The target is the bacterial ribosomal RNA large subunit methyltransferase H, known as RlmH, an enzyme that methylates a pseudouridine in the 23S rRNA of the ribosome.

Target sequence: MKIKIIALGKIKEKFLKEGIDEFMKRLTSYASLEIIELPAIEIKDENLTAKTLDLEGEKILSHIKPQSFVITMEIKGKMFSSEEFAEKIEELTNDGVSEIIFVIGSSCGISPIVSNRANLKMSMSKMTFLHQFARLILVEQIYRAFKIIKNETYHK

The site on the target combines helical residues with loops. One helical stretch runs from Phe15 through Glu18, Gly19, Glu22 and Phe23 to Arg26. Another runs from Gln132 and Phe133 through Leu136, Ile137 and Glu140 to Arg144. Around them lie the loop from Met124 to Leu130 and the tail residues Tyr154, His155 and Lys156. So the surface is greasy and aromatic in places, with charges of both signs close by.

The binder is a 74-residue helical minibinder, and this is where it starts.

Starting design: ETFEEKKELLAEMFGENLKIYIRVLMSLFGLMPEPEAKEYLRKFFRFMAKIGGVDMSDEEIEKLVEEFAESARQ

The two are predicted to dock like this:
Amino acid sequence: MKIKIIALGKIKEKFLKEGIDEFMKRLTSYASLEIIELPAIEIKDENLTAKTLDLEGEKILSHIKPQSFVITMEIKGKMFSSEEFAEKIEELTNDGVSEIIFVIGSSCGISPIVSNRANLKMSMSKMTFLHQFARLILVEQIYRAFKIIKNETYHK
Amino acid sequence: ETFEEKKELLAEMFGENLKIYIRVLMSLFGLMPEPEAKEYLRKFFRFMAKIGGVDMSDEEIEKLVEEFAESARQ
Repeated sequence: MKIKIIALGKIKEKFLKEGIDEFMKRLTSYASLEIIELPAIEIKDENLTAKTLDLEGEKILSHIKPQSFVITMEIKGKMFSSEEFAEKIEELTNDGVSEIIFVIGSSCGISPIVSNRANLKMSMSKMTFLHQFARLILVEQIYRAFKIIKNETYHK
Repeated sequence: ETFEEKKELLAEMFGENLKIYIRVLMSLFGLMPEPEAKEYLRKFFRFMAKIGGVDMSDEEIEKLVEEFAESARQ
């Protein structure tokens, strides 16, 4: 199983990167996982917002194969318990999905062309996280899912 | 402001997401050697205090880290 995380923007705080790297290191035991960090396009002129989101969306889509299962991280997406999320990942594996792609948008959200490509829209919370934490939270959730799938002990 | 009031102000920053942040910190605390985990918590709490405009001294940060560590060991 291959897992990709496509994320917009650079992690500015070193401790956030350190936390992400800790989970990434441990995830190598369960999956081939890669984080693709794309530059966020700064919107300086509100007349360019829709065009800017389209450009970001096309860049994101260029990293997505037709056969990949795409999960966009959206506030209005479906909420999953850790157990339900683990079940979903296991289901996709059993159904022959070879690659799952998570997409984390910018603080401006996710382009409609990416949202329309998604096979599943998922939410980690009813409220927006501090954007800088979304990546860390997602990697922890993925790690937790594999611990559940393998019936291994993990802190709750 | 008292230490307890400062803790409450930090908790209010997270709102309903508090449990999710705590869960991630608990995970890291369990995965890392304790000295490294405590250093991560110091960085985390200092950053959150800074963003929230909560003036916490190094002594107050250390007290918060130790309280978290005691909770995590249980």

Helix 2 of the binder does most of the work. Its Ile20 and Tyr21 cover the target's Phe129, Arg23 forms a salt bridge with Glu140, and Leu28 and Leu31 meet Phe23. From helix 3, Tyr40, Lys43, Phe44 and Phe47 gather around Phe15. All of this is computed: the structures are models, and each effect on binding is a model's estimate, not a laboratory measurement.

The first design carries E16W, K43Y, F44I and F47H. The predicted effect is strongly negative, and the template stays as it is. In the template, loop residue Glu16 touches the target's Met127, Lys43 pairs with Glu18, and Phe44 and Phe47 both cover Phe15 and Phe133. The model cannot place this variant reliably, so its new contacts are unknown. One plausible inference is that histidine, being more polar than phenylalanine, suits the greasy patch at 47 less well.

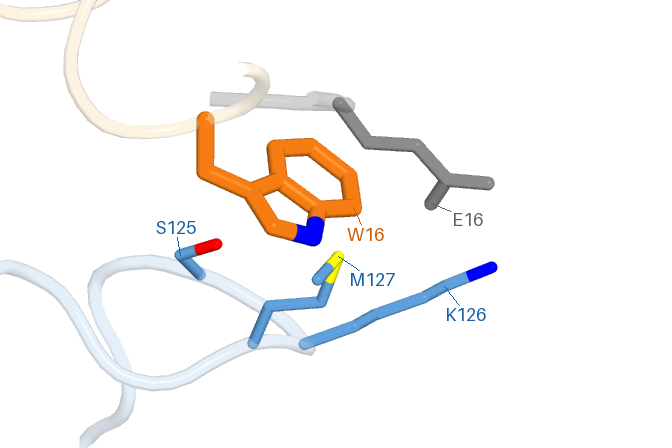
Close-up of E16W, with the variant laid onto the earlier design's pose: old side chain gray, new one orange, and target residues Ser125, Lys126 and Met127 blue. These views use one predicted model apiece and draw its polar contacts as dashes; the text follows the consensus of the predictions, so the two can differ.

Next come R23E, S27N, Y40W and K43L. This design is strongly disfavored by the calculation, so the template is unchanged. On helix 2, Glu23 loses the salt bridge to the target's Glu140 and only grazes Arg144; reversing the charge beside an acidic residue probably hurts. Asn27 still hydrogen-bonds to Glu140 and Tyr154, and adds Arg144, but leaves Phe23. On helix 3, Trp40 keeps its bond to the backbone of Phe15, while Leu43 gives up the salt bridge with Glu18.

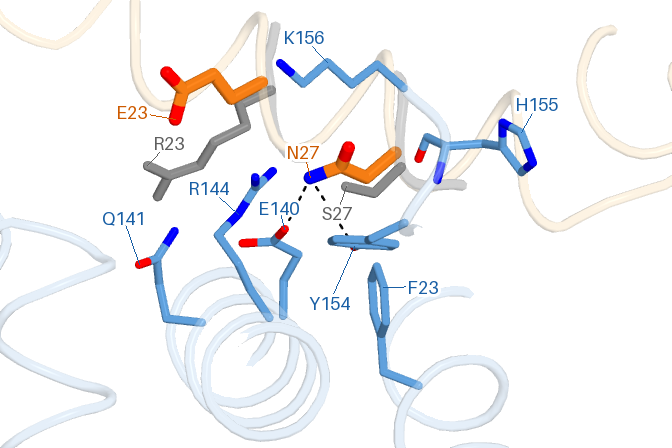
Close-up of S27N and R23E, with target residues including Phe23, Glu140, Arg144 and Tyr154.

The edits R23N, L28I, Y40W and F44Q make up the following design. It ranks far worse, and the template holds. Asn23 loses the salt bridge with Glu140, as an uncharged side chain must. Ile28 still meets the target's Phe23 but drops Gly19 and Glu22. Trp40 exchanges Glu18 and Gly19 for Leu136, and Gln44 keeps touching Phe15 and Phe133 with a more polar side chain. Elsewhere, Tyr21 loses its contact with Phe129 and its hydrogen bond to the backbone of Leu130. The share of each edit can't be separated.

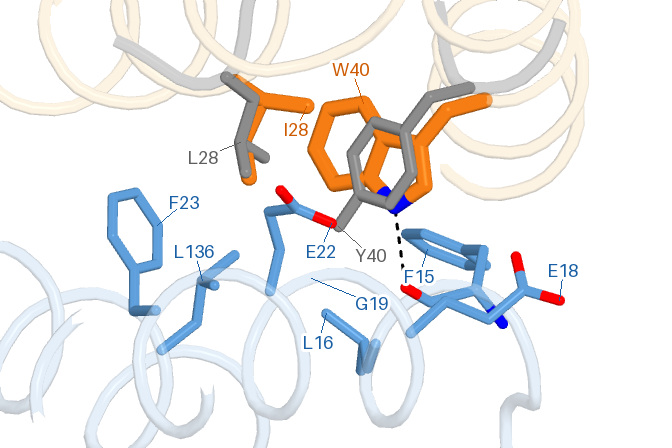
Close-up of Y40W and L28I, with target residues including Phe15, Glu18, Gly19, Phe23 and Leu136.

Now consider E16F, R23N, S27Y and F47K. For this combination the predicted effect is strongly negative, and we keep the template. Its Ser27 is a small helix 2 residue that touches the target's Phe23 and Tyr154 and hydrogen-bonds to Glu140 and Tyr154. Tyrosine is much bulkier, and lysine at 47 brings a charge to the spot where Phe47 covers Phe15 and Phe133. Either could be a problem, but the modelled pose is too uncertain to show what happens.

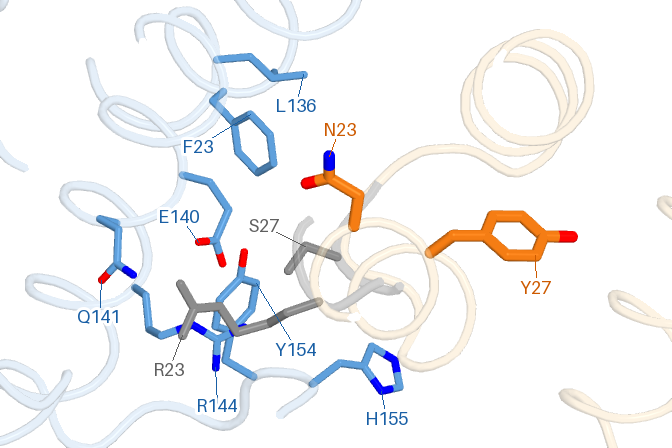
Close-up of S27Y and R23N, with the variant laid onto the earlier design's pose and target residues including Phe23, Glu140, Arg144 and Tyr154.

With E16D, Y21L, S27D and L31P, the design ranks worse, and the template remains. Asp16 has no lasting contact with the target. Leu21 reaches Phe133 and Ile137 but loses Phe129 and the hydrogen bond to the backbone of Leu130. Asp27 gains a salt bridge with Arg144, yet sits near the like-charged Glu140. Pro31 keeps only a glancing touch on Arg26, losing Phe23 and Tyr143. Proline generally fits poorly inside a helix, which may contribute.

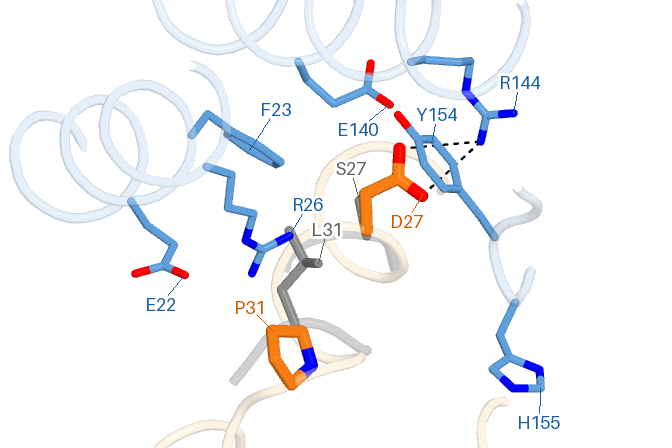
Close-up of S27D and L31P, with target residues including Phe23, Arg26, Glu140, Arg144 and Tyr154.

N17Q, Y40A, K43L and F44Q come together in the next design. It is strongly disfavored by the calculation, and the template does not move. In the template, Asn17 hydrogen-bonds to the target's Ser125 and to the backbone of Thr128, while Tyr40 spans Phe15, Glu18 and Gly19. No dependable placement emerges for the variant, so we can't say which contacts survive. A likely factor is Y40A, since alanine is far too small to cover what tyrosine covers.

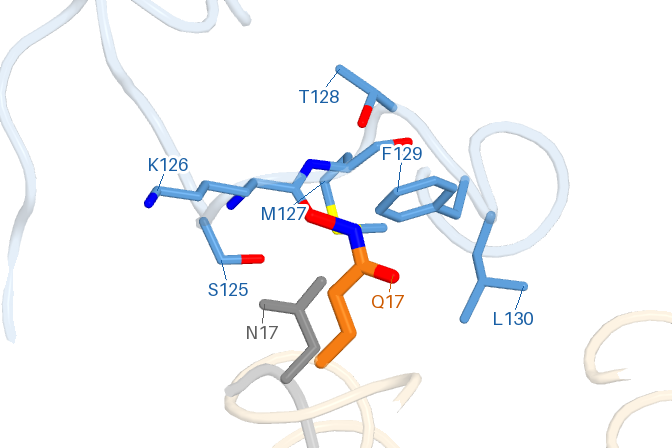
Close-up of N17Q, with target residues Ser125 to Leu130.

The design after that combines M13Q, Y40F, K43S and M56L. The predicted effect is positive, and it becomes the new template. Curiously, the contacts shrink: Phe40 still covers the target's Phe15 but loses the hydrogen bond to its backbone, along with Glu18 and Gly19. Ser43 also stays on Phe15 without the salt bridge to Glu18. Residues 13, on helix 1, and 56, in a loop, have no steady contact with the target before or after. The contacts therefore don't explain the gain.

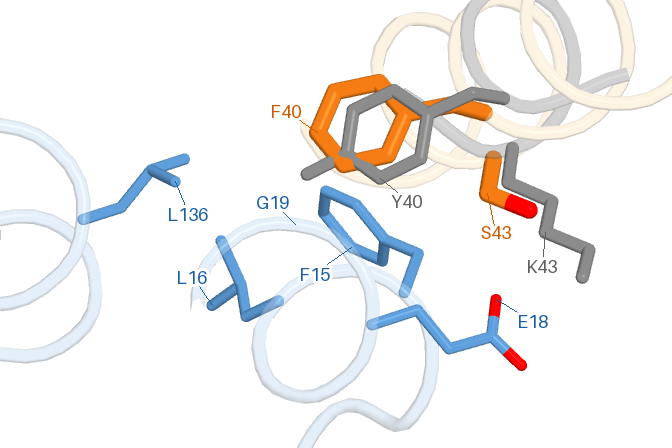
Close-up of Y40F and K43S, with target residues including Phe15, Glu18, Gly19 and Leu136.

From this template, the next design takes M26K, G30Y, F45Y and K63E. The calculation sees essentially no change, and the template is kept. On helix 2, Lys26 settles against the target's His155, which Met26 only grazes, and Tyr30 reaches Tyr154 and His155 where glycine reaches nothing. Residues 45 and 63 stay clear of the target. Extra contact at this edge apparently need not bring a predicted benefit.

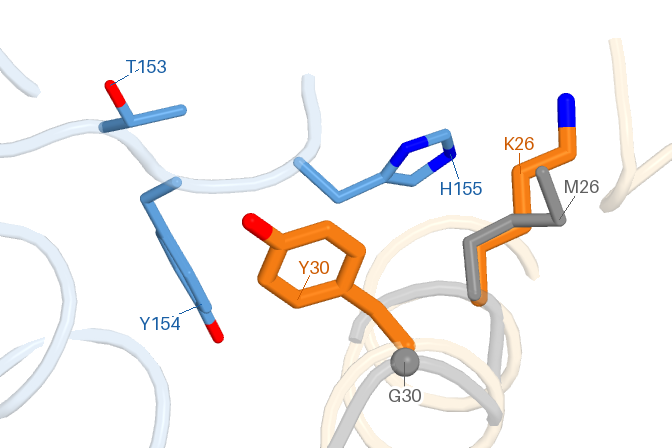
Close-up of G30Y and M26K, with target residues Thr153, Tyr154 and His155.

E16P, I20V, V24L and M32R follow. The design ranks about level with the template, which stays. Pro16 still meets the target's Met127, and Val20 still covers Phe129 and Ile137. Leu24 keeps Leu136 and Glu140 but releases Ile137. In the loop after helix 2, Arg32 adds a salt bridge with Glu22. The greasy swaps at 20 and 24 are modest in size, which fits a flat result, though gains and losses could also be cancelling.

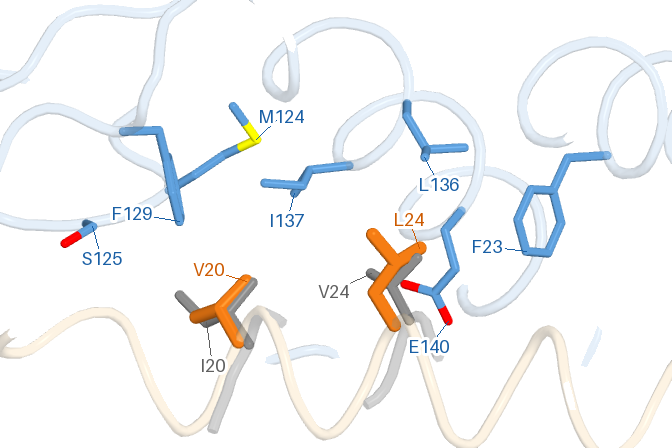
Close-up of V24L and I20V, with target residues including Phe129, Leu136, Ile137 and Glu140.

Another set is I20E, M26H, L28Y and F47Y. This one is disfavored by the calculation, and the template stands. Glu20 holds on to the target's Phe129 but loses Ile137; a charged side chain is a poor match for that greasy neighborhood. Tyr28 gives up Phe23 while keeping Gly19 and Glu22, and His26 has no steady contact. Tyr47 retains Glu13, Phe15 and Phe133, so lost contacts at 47 cannot account for the drop.

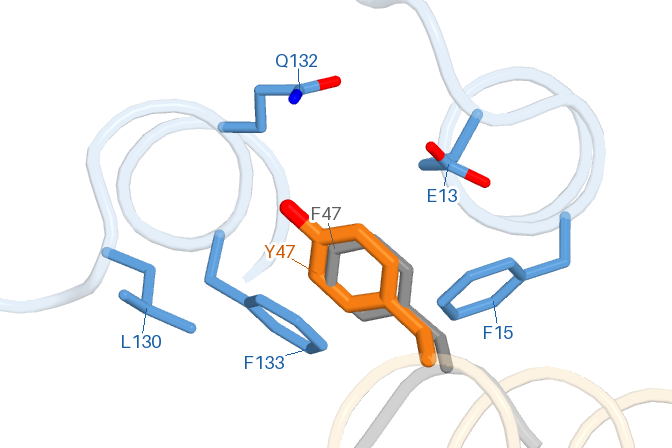
Close-up of F47Y, with target residues including Glu13, Phe15, Gln132 and Phe133.

F14L, L31F, M32F and E36R make the next design. It ranks better and takes over as the template. At the end of helix 2, Leu31 meets the target's Phe23 and Arg26; Phe31 keeps both and adds Glu22, Tyr143 and Tyr154, though the hydrogen bond from its own backbone to Arg26 goes. Phe32 still rests against Glu22. Leu14 just grazes Leu130, and Arg36 touches nothing. A larger aromatic side chain among aromatic neighbors probably helps, but the four edits arrive together.

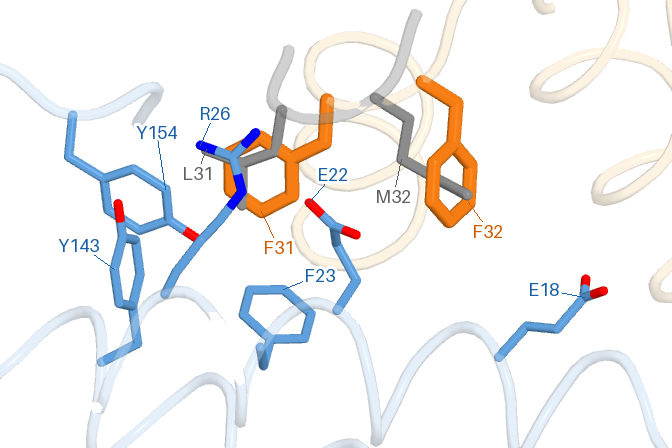
Close-up of L31F and M32F, with target residues including Glu22, Phe23, Arg26, Tyr143 and Tyr154.

On the updated template we have E16L, I20L, R23Q and S27M. The predicted effect is negative, and the template is retained. Leu16 and Leu20 keep their partners, Met127 and Phe129. Gln23 still touches the target's Arg144 but, being neutral, loses the salt bridge with Glu140. Met27 remains against Phe23 and Tyr154 and adds Tyr143, yet cannot replace serine's hydrogen bond to Tyr154. Losing these polar links may outweigh the added greasy contact.

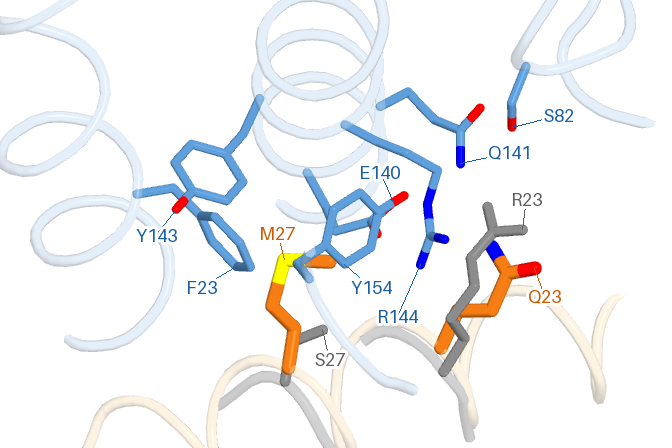
Close-up of S27M and R23Q, with target residues including Phe23, Glu140, Tyr143, Arg144 and Tyr154.

Y21F, M26R, F31D and F47L are tried together next. The design ranks far worse, so the template carries on. Phe21 keeps the target's Phe133 but loses Phe129, Ile137 and the hydrogen bond to the backbone of Leu130. Asp31 gains a salt bridge with Arg26, but it sits near the like-charged Glu22 and abandons Phe23, Tyr143 and Tyr154. Trading an aromatic side chain for a small acid there is a likely cost. Leu47 loses only Gln132.

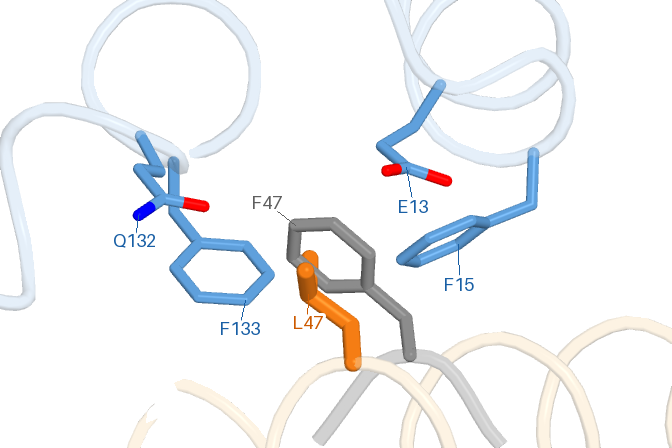
Close-up of F47L, with target residues Glu13, Phe15, Gln132 and Phe133.

Then there is the design with N17M, V24M, F31Y and F44Y. It is strongly disfavored by the calculation, and the template is untouched. Template Asn17 hydrogen-bonds to the target's Ser125 and to the backbones of Met127 and Thr128, and methionine's side chain is poorly suited to replacing those bonds. The tyrosines at 31 and 44 each add a polar hydroxyl to a largely greasy setting. With no trustworthy pose, the blame cannot be divided.

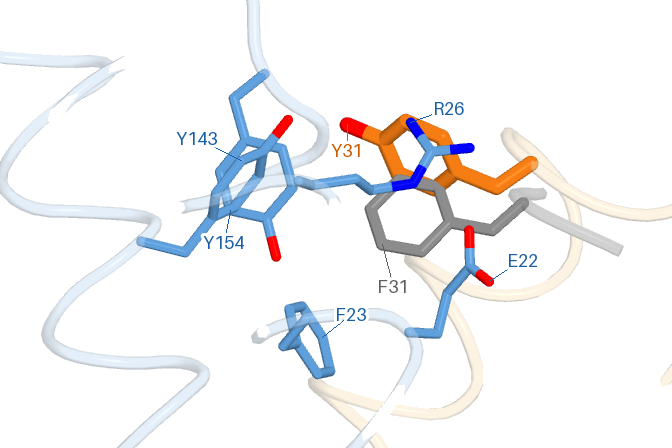
Close-up of F31Y, with the variant laid onto the earlier design's pose and target residues Glu22, Phe23, Arg26, Tyr143 and Tyr154.

The next combination is R23N, S27P, L28F and F40H. Its predicted effect is strongly negative, and the template persists. Asn23 loses all steady contact with the target, including the salt bridge to Glu140. Pro27 stays near Phe23 and Tyr154 without the hydrogen bond, and proline may also strain the helix. Phe28 keeps Gly19 but not Glu22 or Phe23. His40 gains a hydrogen bond to Glu18, which does not rescue the design as a whole.

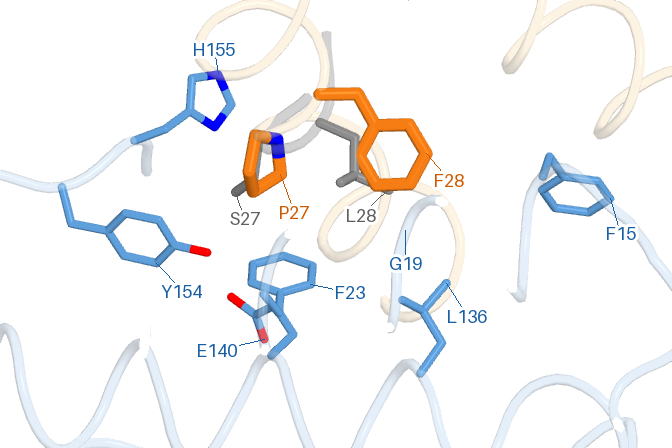
Close-up of S27P and L28F, with target residues including Gly19, Phe23, Glu140 and Tyr154.

R23Y, L28F, F31L and F44V form another design. It ranks far worse, and the template is kept. Tyr23 hydrogen-bonds to the target's Gln141 and Arg144, but the salt bridge with Glu140 is gone. Leu31 recovers the backbone hydrogen bond to Arg26 while losing Glu22, Tyr143 and Tyr154. Val44 lets go of Phe133, and Phe28 lets go of Glu22. Smaller side chains at 31 and 44 probably cover less of the aromatic surface.

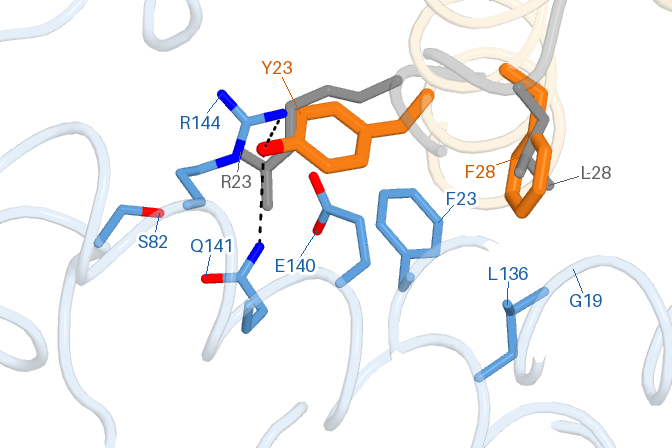
Close-up of R23Y and L28F, with target residues including Gly19, Phe23, Glu140, Gln141 and Arg144.

R23K, L28R, F31D and F44L are the next four edits. Here too the calculation strongly disfavors the design, leaving the template in place. Lys23 preserves the positive charge opposite the target's Glu140, so charge alone gives no reason to fault it. Arg28 and Asp31, however, put charges where Leu28 and Phe31 meet Phe23, which is a plausible cost. The model settles on no credible pose, so this remains a guess.

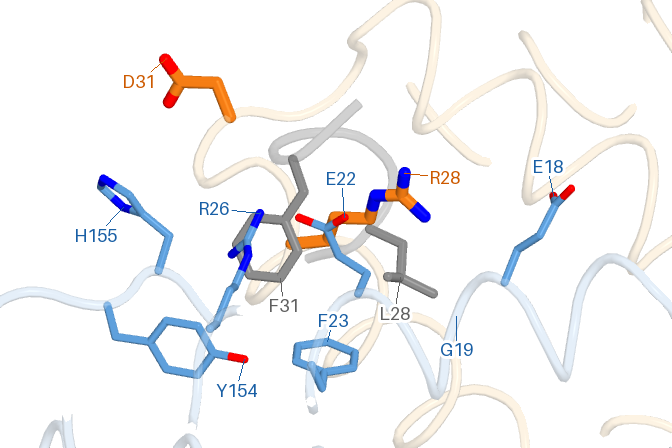
Close-up of L28R and F31D, with target residues including Gly19, Glu22, Phe23, Arg26 and Tyr154.

The best design overall is therefore the standing template, which joins M13Q, Y40F, K43S and M56L with F14L, L31F, M32F and E36R. It ranks better than the starting design, and its interface is modelled with confidence.

Final design: ETFEEKKELLAEQLGENLKIYIRVLMSLFGFFPEPRAKEFLRSFFRFMAKIGGVDLSDEEIEKLVEEFAESARQ

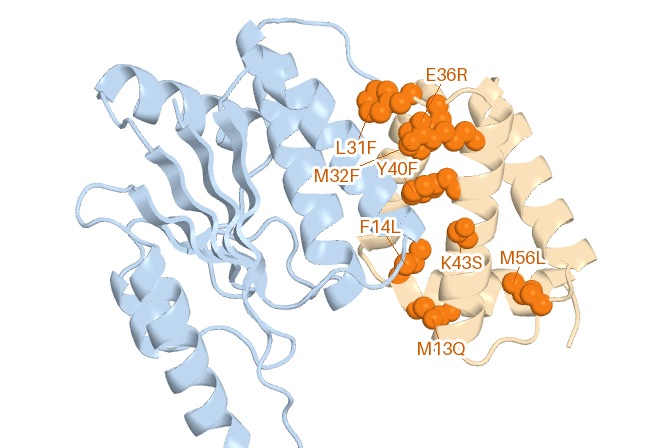
The whole final complex, with the target pale blue, the binder pale orange, and the side chains that differ from the start shown as orange spheres.

What, then, does this target want from a binder? The predictions favor a helix 2 that mixes greasy and polar side chains. Arginine at 23 answers Glu140; every replacement there sits in a design that ranks worse, even lysine, though never alone. Asparagine at 17 and tyrosine at 21 supply hydrogen bonds along the Ser125 to Leu130 loop. Serine at 27 is small and polar, and no substitute for it ranks well. Positions 20 and 24 call for modest greasy side chains: valine at 20 and leucine at 24 are tolerated together, while glutamate at 20 appears in a design that ranks worse.

At 28, leucine fits beside Gly19 and Phe23, and none of its replacements comes out ahead. At 31, phenylalanine is favored among Phe23, Tyr143 and Tyr154, with proline and aspartate best avoided. On helix 3, phenylalanine at 40, 44 and 47 covers Phe15, and at 44 and 47 Phe133 as well; polar or smaller side chains there keep turning up in disfavored designs. Position 43 does not seem to need its salt bridge, and 16 and 26 look like weaker levers. Because the edits always come in fours, these are leanings rather than rules, and only experiments can say whether any of these designs binds.